# Mutating a minibinder against an RNA polymerase alpha domain protein

The target is an RNA polymerase alpha subunit C-terminal domain-containing protein from Candidatus Moranbacteria.

Target sequence: MNVEIKLSGITVNTLARMQIIFGNRLKIVNFSENTQLFDVIFISEFPDDNEPSLDEMFGLVIRVVNEVNIKTLNCSVDNIGLLSHTVNCLKRADINTVKDLIGQTERDLVRIMGVSSSTIEDIRKVLAKVGFTLKG

Starting binder: MSKSEFARQAFVVTRTLQERGRNLSEEPSKEVFARVMGARSWEDAKAMFDRGELPDLTDEEIERRVDEVLQ

Co-folded model of the target and the binder:
């Protein structure tokens, strides 16, 4: 049985990750220029012909959110919307994935050559959009 | 409320929890959702859904209520 699930408030980076994970099961239905956010329909298959229970629907939602986050953690820092200068600084310090980045404190990052308060702000803003924060 | 709309509102609650640094497991997330909807528990929220009593909240109202629950 196929169930259509409308998901709202999707950033372009989250959308890109969801498209990789879900492929043709994801359909974009709206984009707001004011917020820069997408609304999508996700098509989920359930293994039997019975309509899914509320418990099953909630469990699916949790799995979708968690899977997007796991794939985002493994994403390169140059694919999440950081400024080129920020990416260059991070890569020179061998910080290559989102997982590597969120393992750093602000104190760790300010020791990197080329990192300034504006670099830290870029990192914090971009990480917040995908639901992460720096360590401590 | 339809099951599709239920799923949309559950997504907004779960995403909001995650944005607030709260990576709750499934059962605590269900209890937060129930409180956001004005139910006393997850079982109560399911009963309210069956009776058509769950409110249709905007994303902004859901986010505000999540913040209140997390307080």
């Amino acid at each position: 049985m196929n169930v259509e699930i409308k998901l709202s408030g999707i950033t372009v980076n989250t959308l890109a990750r969801m498209q990789i994970i879900f492929g043709n099961r994801l359909k974009i239905v709206n984009f707001s220029e004011n917020t820069q956010l997408f609304d999508v329909i996700f098509i989920s298959e359930f293994p039997d012909d019975n309509e899914p229970s509320l418990d099953e629907m909630f469990g699916l939602v949790i799995r979708v959110v968690n899977e997007v986050n796991i794939k985002t953690l493994n994403c390169s820092v140059d694919n999440i919307g950081l400024l080129s200068h920020t990416v260059n600084c991070l890569k020179r310090a061998d910080i290559n994935t989102v997982k590597d980045l969120i393992g750093q404190t602000e104190r760790d990052l300010v020791r990197i050559m080329g990192v300034s308060s504006s670099t830290i702000e870029d990192i914090r803003k971009v990480l917040a959009k995908v639901g992460f924060t720096l360590k401590g | 409320m339809s099951k599709s709309e239920f799923a949309r509102q559950a997504f907004v609650v779960t995403r909001t929890l995650q944005e607030r640094g709260r990576n709750l497991s499934e059962e605590p997330s269900k209890e937060v959702f129930a409180r956001v909807m004005g139910a006393r528990s997850w079982e109560d929220a399911k009963a309210m859904f069956d009776r058509g009593e769950l409110p249709d909240l905007t994303d902004e109202e859901i986010e505000r209520r999540v913040d209140e629950v997390l307080q």

Nothing here comes from an assay: all structures and effects on binding are a model's predictions.

## F33W and W42K

What happens when the starting binder, our first template, takes F33W in helix 2 and W42K in helix 3? Predicted binding is weaker. In the template, both rings lie against the target's F58, and W42 also touches target L54 and hydrogen-bonds to D55. The variant cannot be placed reliably, so its contacts are unknown, and neither mutation can be blamed alone.

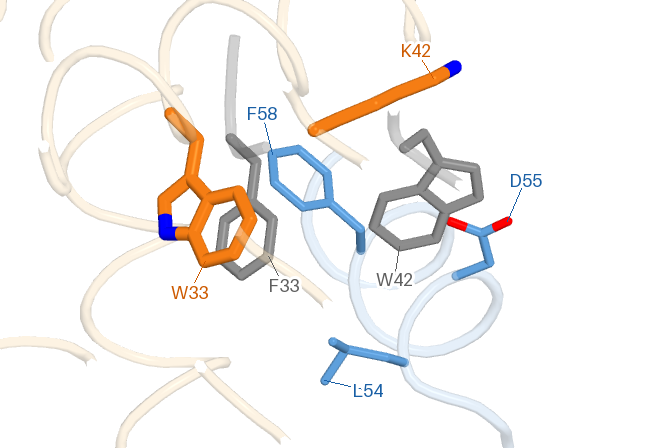
F33W and W42K, with old side chains in gray, new ones in orange, and target L54, D55 and F58 in blue. Each close-up shows one of several predicted models, with close polar atoms joined by dashes; the text goes by what most predictions agree on, which may be fewer bonds.

## S4Q

Does a longer polar side chain in helix 1, S4Q, matter? Predicted binding is about the same. Serine hydrogen-bonds to the backbone of target E4, while glutamine only grazes that residue, suggesting the bond contributes little. The template stays.

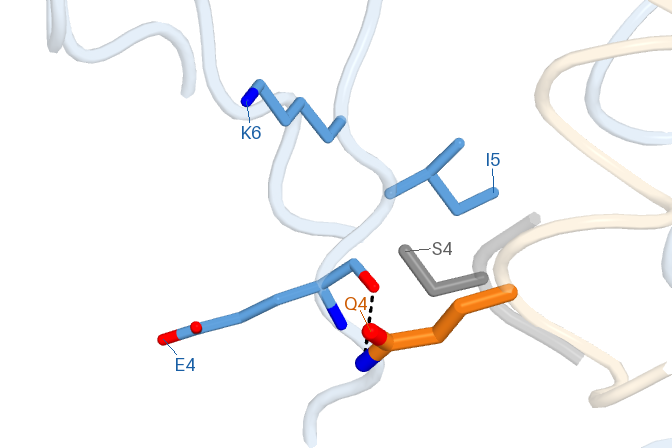
S4Q beside target E4, I5 and K6.

## F11L and R15Q

How about pairing F11L and R15Q in helix 1? Predicted binding hardly changes, and neither is kept. Binder F11 contacts target L7, I10, V61 and V65, whereas leucine reaches only V61. Glutamine gives up arginine's hydrogen bonds to the target backbone at S8 and G9. Binder S4 gains a backbone bond to target K6, but the contacts do not readily explain the tolerance.

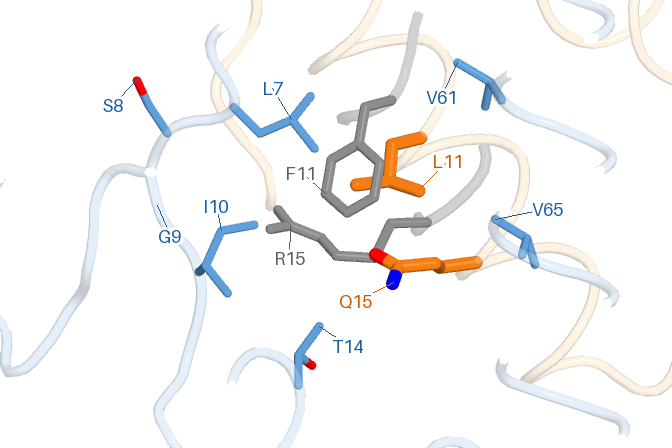
F11L and R15Q near target L7, S8, G9, I10, V61 and V65.

## S4D

What does a negative charge do, as in S4D? Predicted binding stays level, so serine remains. Like glutamine, aspartate loses the backbone bond to target E4, again at little apparent cost.

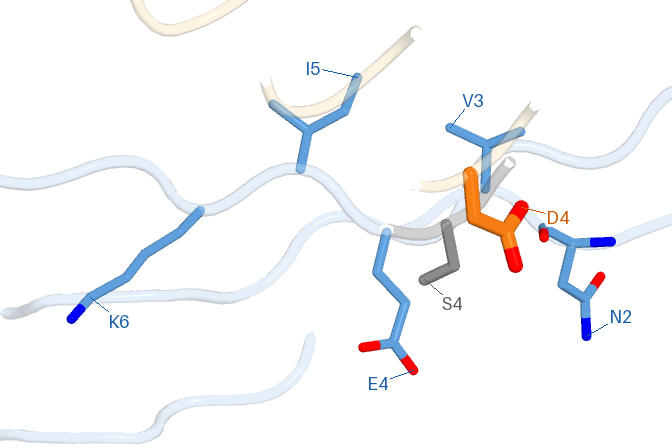
S4D alongside target residues N2 through K6.

## Q18H

Where does Q18H, farther along helix 1, leave us? Predicted binding is essentially unchanged. Histidine preserves the hydrogen bond to target N69 and rests against N69 and F132. The binder's R8 and R15 lose bonds to target S8 and G9, respectively, perhaps offsetting that gain. The template keeps glutamine.

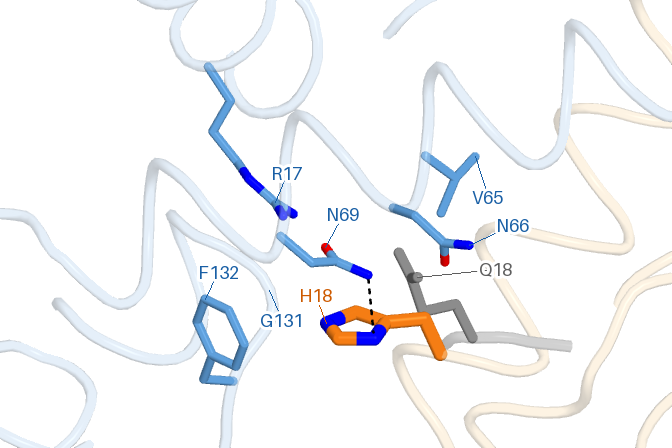
Q18H with target V65, N69 and F132.

## T14I

What follows from T14I in helix 1? Predicted binding is much stronger. Threonine touches target I62 and V65; isoleucine keeps these and adds F58 and V61. Replacing a hydroxyl with more hydrocarbon plausibly suits this greasy face of the target helix. Binder E26 also gains contact with target F58 and I62, and binder Q18 bonds to the backbone of target K129. This variant becomes the template.

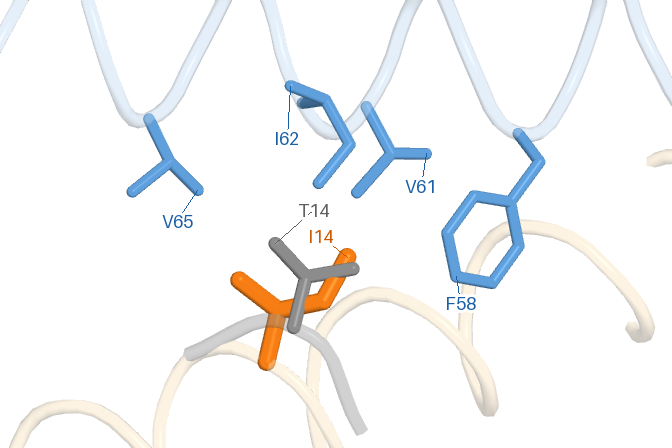
T14I facing target F58, V61, I62 and V65.

## F6T

How does the new template respond to F6T in helix 1? The mutation is computed to be strongly unfavorable and is dropped. Phenylalanine leans on target L54, which the small, polar threonine scarcely reaches. Binder K3 also loses contact with that leucine, so poorer burial of L54 is a likely cause.

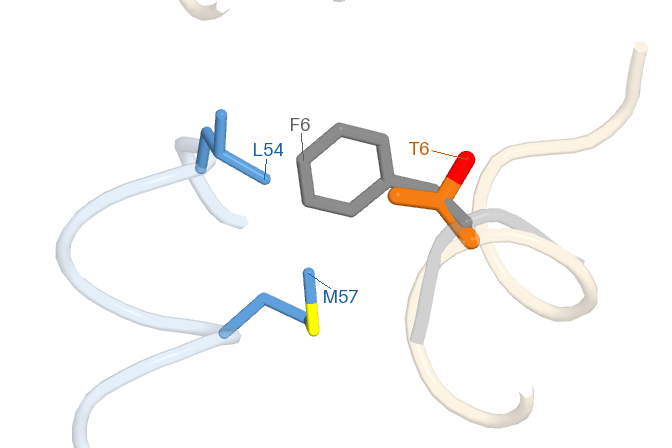
F6T next to target L54 and M57.

## Q18R

What if helix 1 takes Q18R? Predicted binding is weaker, so glutamine stays. In this template it hydrogen-bonds to target N69 and the K129 backbone while touching V130 and G131. Arginine instead meets target V65 and bonds to N66, apparently a poorer arrangement.

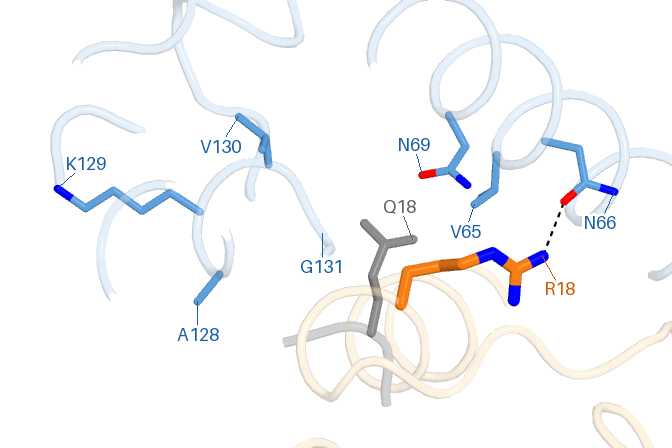
Q18R among target V65, N66, N69, K129, V130 and G131.

## E26R

What comes of reversing a charge in helix 2 with E26R? Predicted binding is far weaker, and the template stands. Glutamate lies along target F58 and I62, but arginine retains only I62. Binder I14 also loses target V61, so the cost may lie in disturbed packing, since no salt bridge is lost.

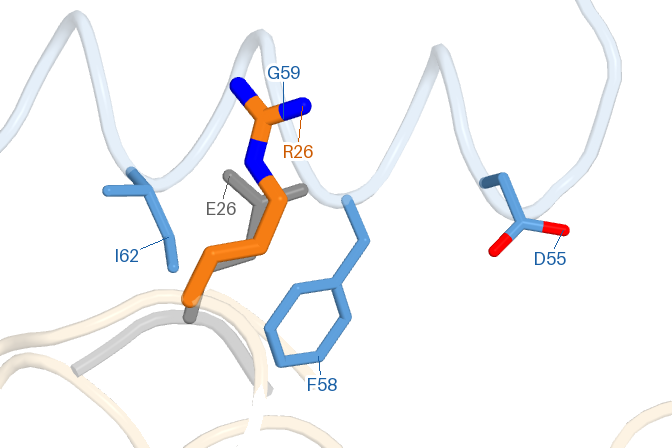
E26R near target D55, F58 and I62.

## Q18S

And a shorter side chain, Q18S? Predicted binding is about level, and the mutation is not kept. Serine still hydrogen-bonds to target N69, although it misses K129, V130 and G131. A new bond from the binder's loop residue N23 to target N69 may compensate.

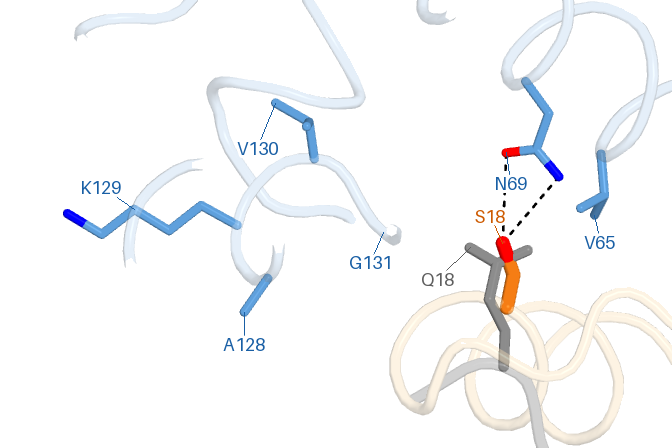
Q18S with target N69, K129, V130 and G131.

## S4W and S29Y

How do aromatic rings fare, with S4W in helix 1 and S29Y in helix 2? The pair is computed to be highly unfavorable and is set aside. Tryptophan trades the backbone bond to target E4 for contact with I5, and tyrosine adds target I62 to F58. Meanwhile, binder A7 loses target I5 and binder F11 loses target I10. The bulk may displace helix 1, though either mutation could be responsible.

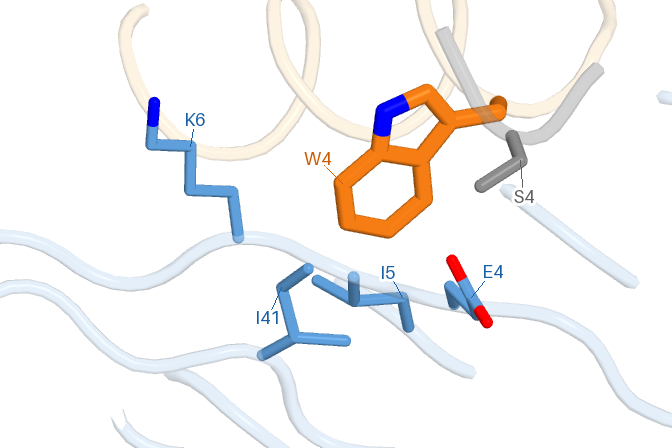
S4W beside target E4, I5, K6 and I41.

## K3P and R15E

What do K3P and R15E do together in helix 1? They leave predicted binding much weaker, and neither is kept. Lysine touches target E51 and L54 and bonds to the P52 backbone; arginine bonds to the target backbone at S8 and G9. Both replacements merely brush the target. Neither proline nor a charged glutamate side chain can donate such bonds, a plausible cost that we cannot divide between them.

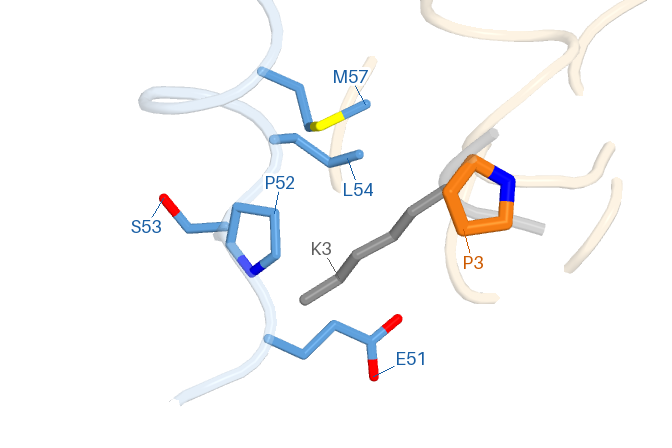
K3P near target E51, P52, L54 and M57.

## K46Y

What is the effect of K46Y in helix 3? It is computed to be very unfavorable, so lysine stays. Lysine lies against target L54 and D55 and forms a salt bridge with the latter. Tyrosine keeps only L54, suggesting that the charge pairing matters.

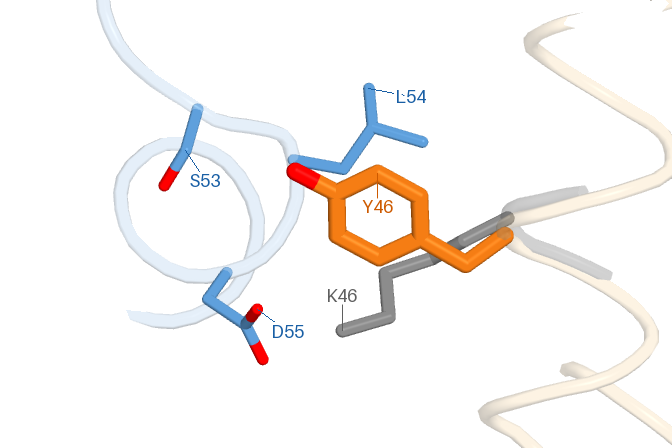
K46Y with target S53, L54 and D55.

## V12A and F49E

Suppose we combine V12A in helix 1 with F49E in helix 3? Predicted binding is far weaker, and the template is retained. Binder position 12 has little target contact either way. Glutamate touches target L54 as phenylalanine does, but brings a charge to a hydrophobic side chain. That mismatch could contribute, although no variant separates the mutations.

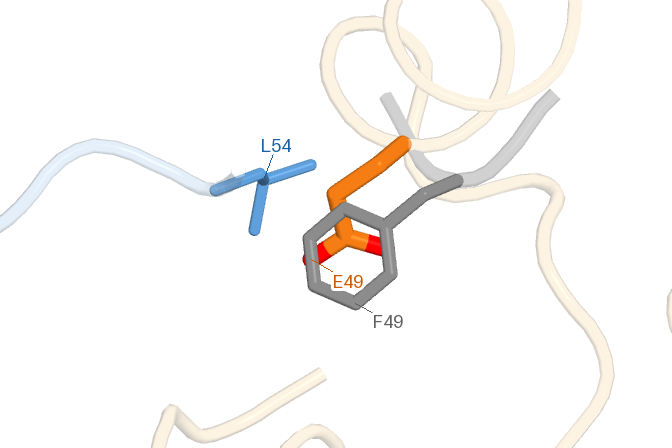
F49E against target L54.

## F11L

What does F11L do alone, now that the template carries T14I? Predicted binding is weaker, so phenylalanine stays. Leucine holds target L7 and V61 but loses I10 and V65. The ring probably fills this space better here, yet the neutral result alongside R15Q suggests its value depends on the surrounding sequence.

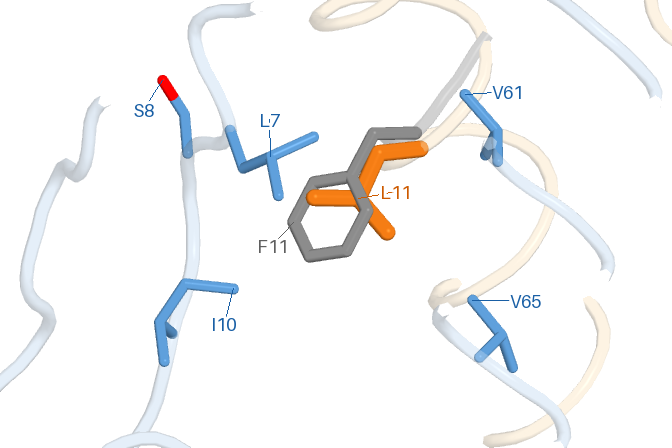
F11L among target L7, I10, V61 and V65.

## Q18R and F33I

What happens when Q18R comes with F33I in helix 2? Predicted binding is stronger, and both mutations enter the template. Arginine now hydrogen-bonds to target N69 and the V130 backbone and touches G131, staying near glutamine's old partners. Isoleucine contacts target F58, as phenylalanine does. Since Q18R alone is computed to be unfavorable, F33I helps in this setting, perhaps by subtly reseating the binder. Its effect without Q18R is untested.

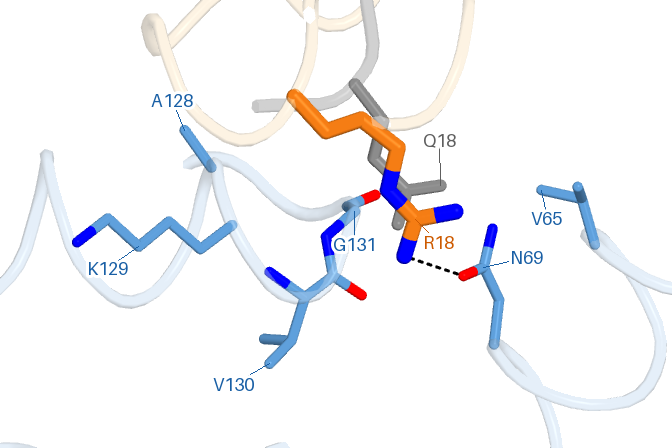
Q18R beside target V65, N69, V130 and G131.

## What the target wants from a binder

The best design overall carries T14I, Q18R and F33I, and its predicted binding is much stronger than the starting binder's.

Final binder: MSKSEFARQAFVVIRTLRERGRNLSEEPSKEVIARVMGARSWEDAKAMFDRGELPDLTDEEIERRVDEVLQ

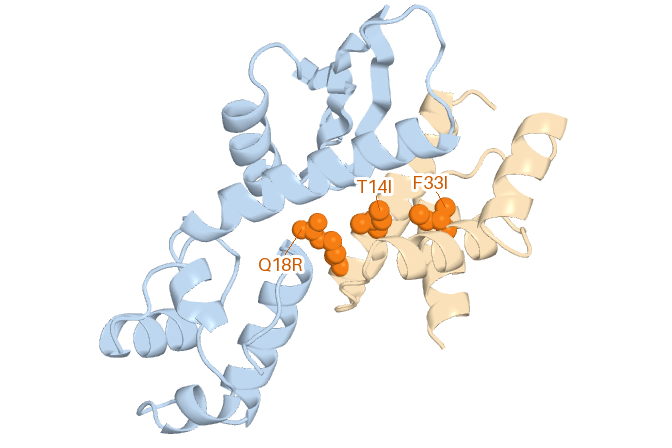
The whole final complex, with the target in pale blue, the binder in pale orange and the mutated side chains as orange spheres.

The predictions favor covering the target's hydrophobic helix face, L54, F58, V61, I62 and V65, with nonpolar side chains. Isoleucine at binder position 14 gives the clearest gain. Around it, the favored binder keeps F6 and F49 against target L54, F11 between the target's strand and helix, and W42 and E26 against target F58.

At the polar edges, the predictions favor binder K46 paired with target D55, and retaining binder K3 and R15 as donors to the target backbone, though these last two are only changed in pairs. Binder position 18 accepts several polar side chains that reach target N69, with arginine favored only alongside isoleucine at binder position 33. Binder position 4 tolerates glutamine or aspartate.

The changes to avoid are F6T, E26R, K46Y and, with I14 present, F11L. The predictions also disfavor the pairs F33W with W42K, S4W with S29Y, K3P with R15E, and V12A with F49E.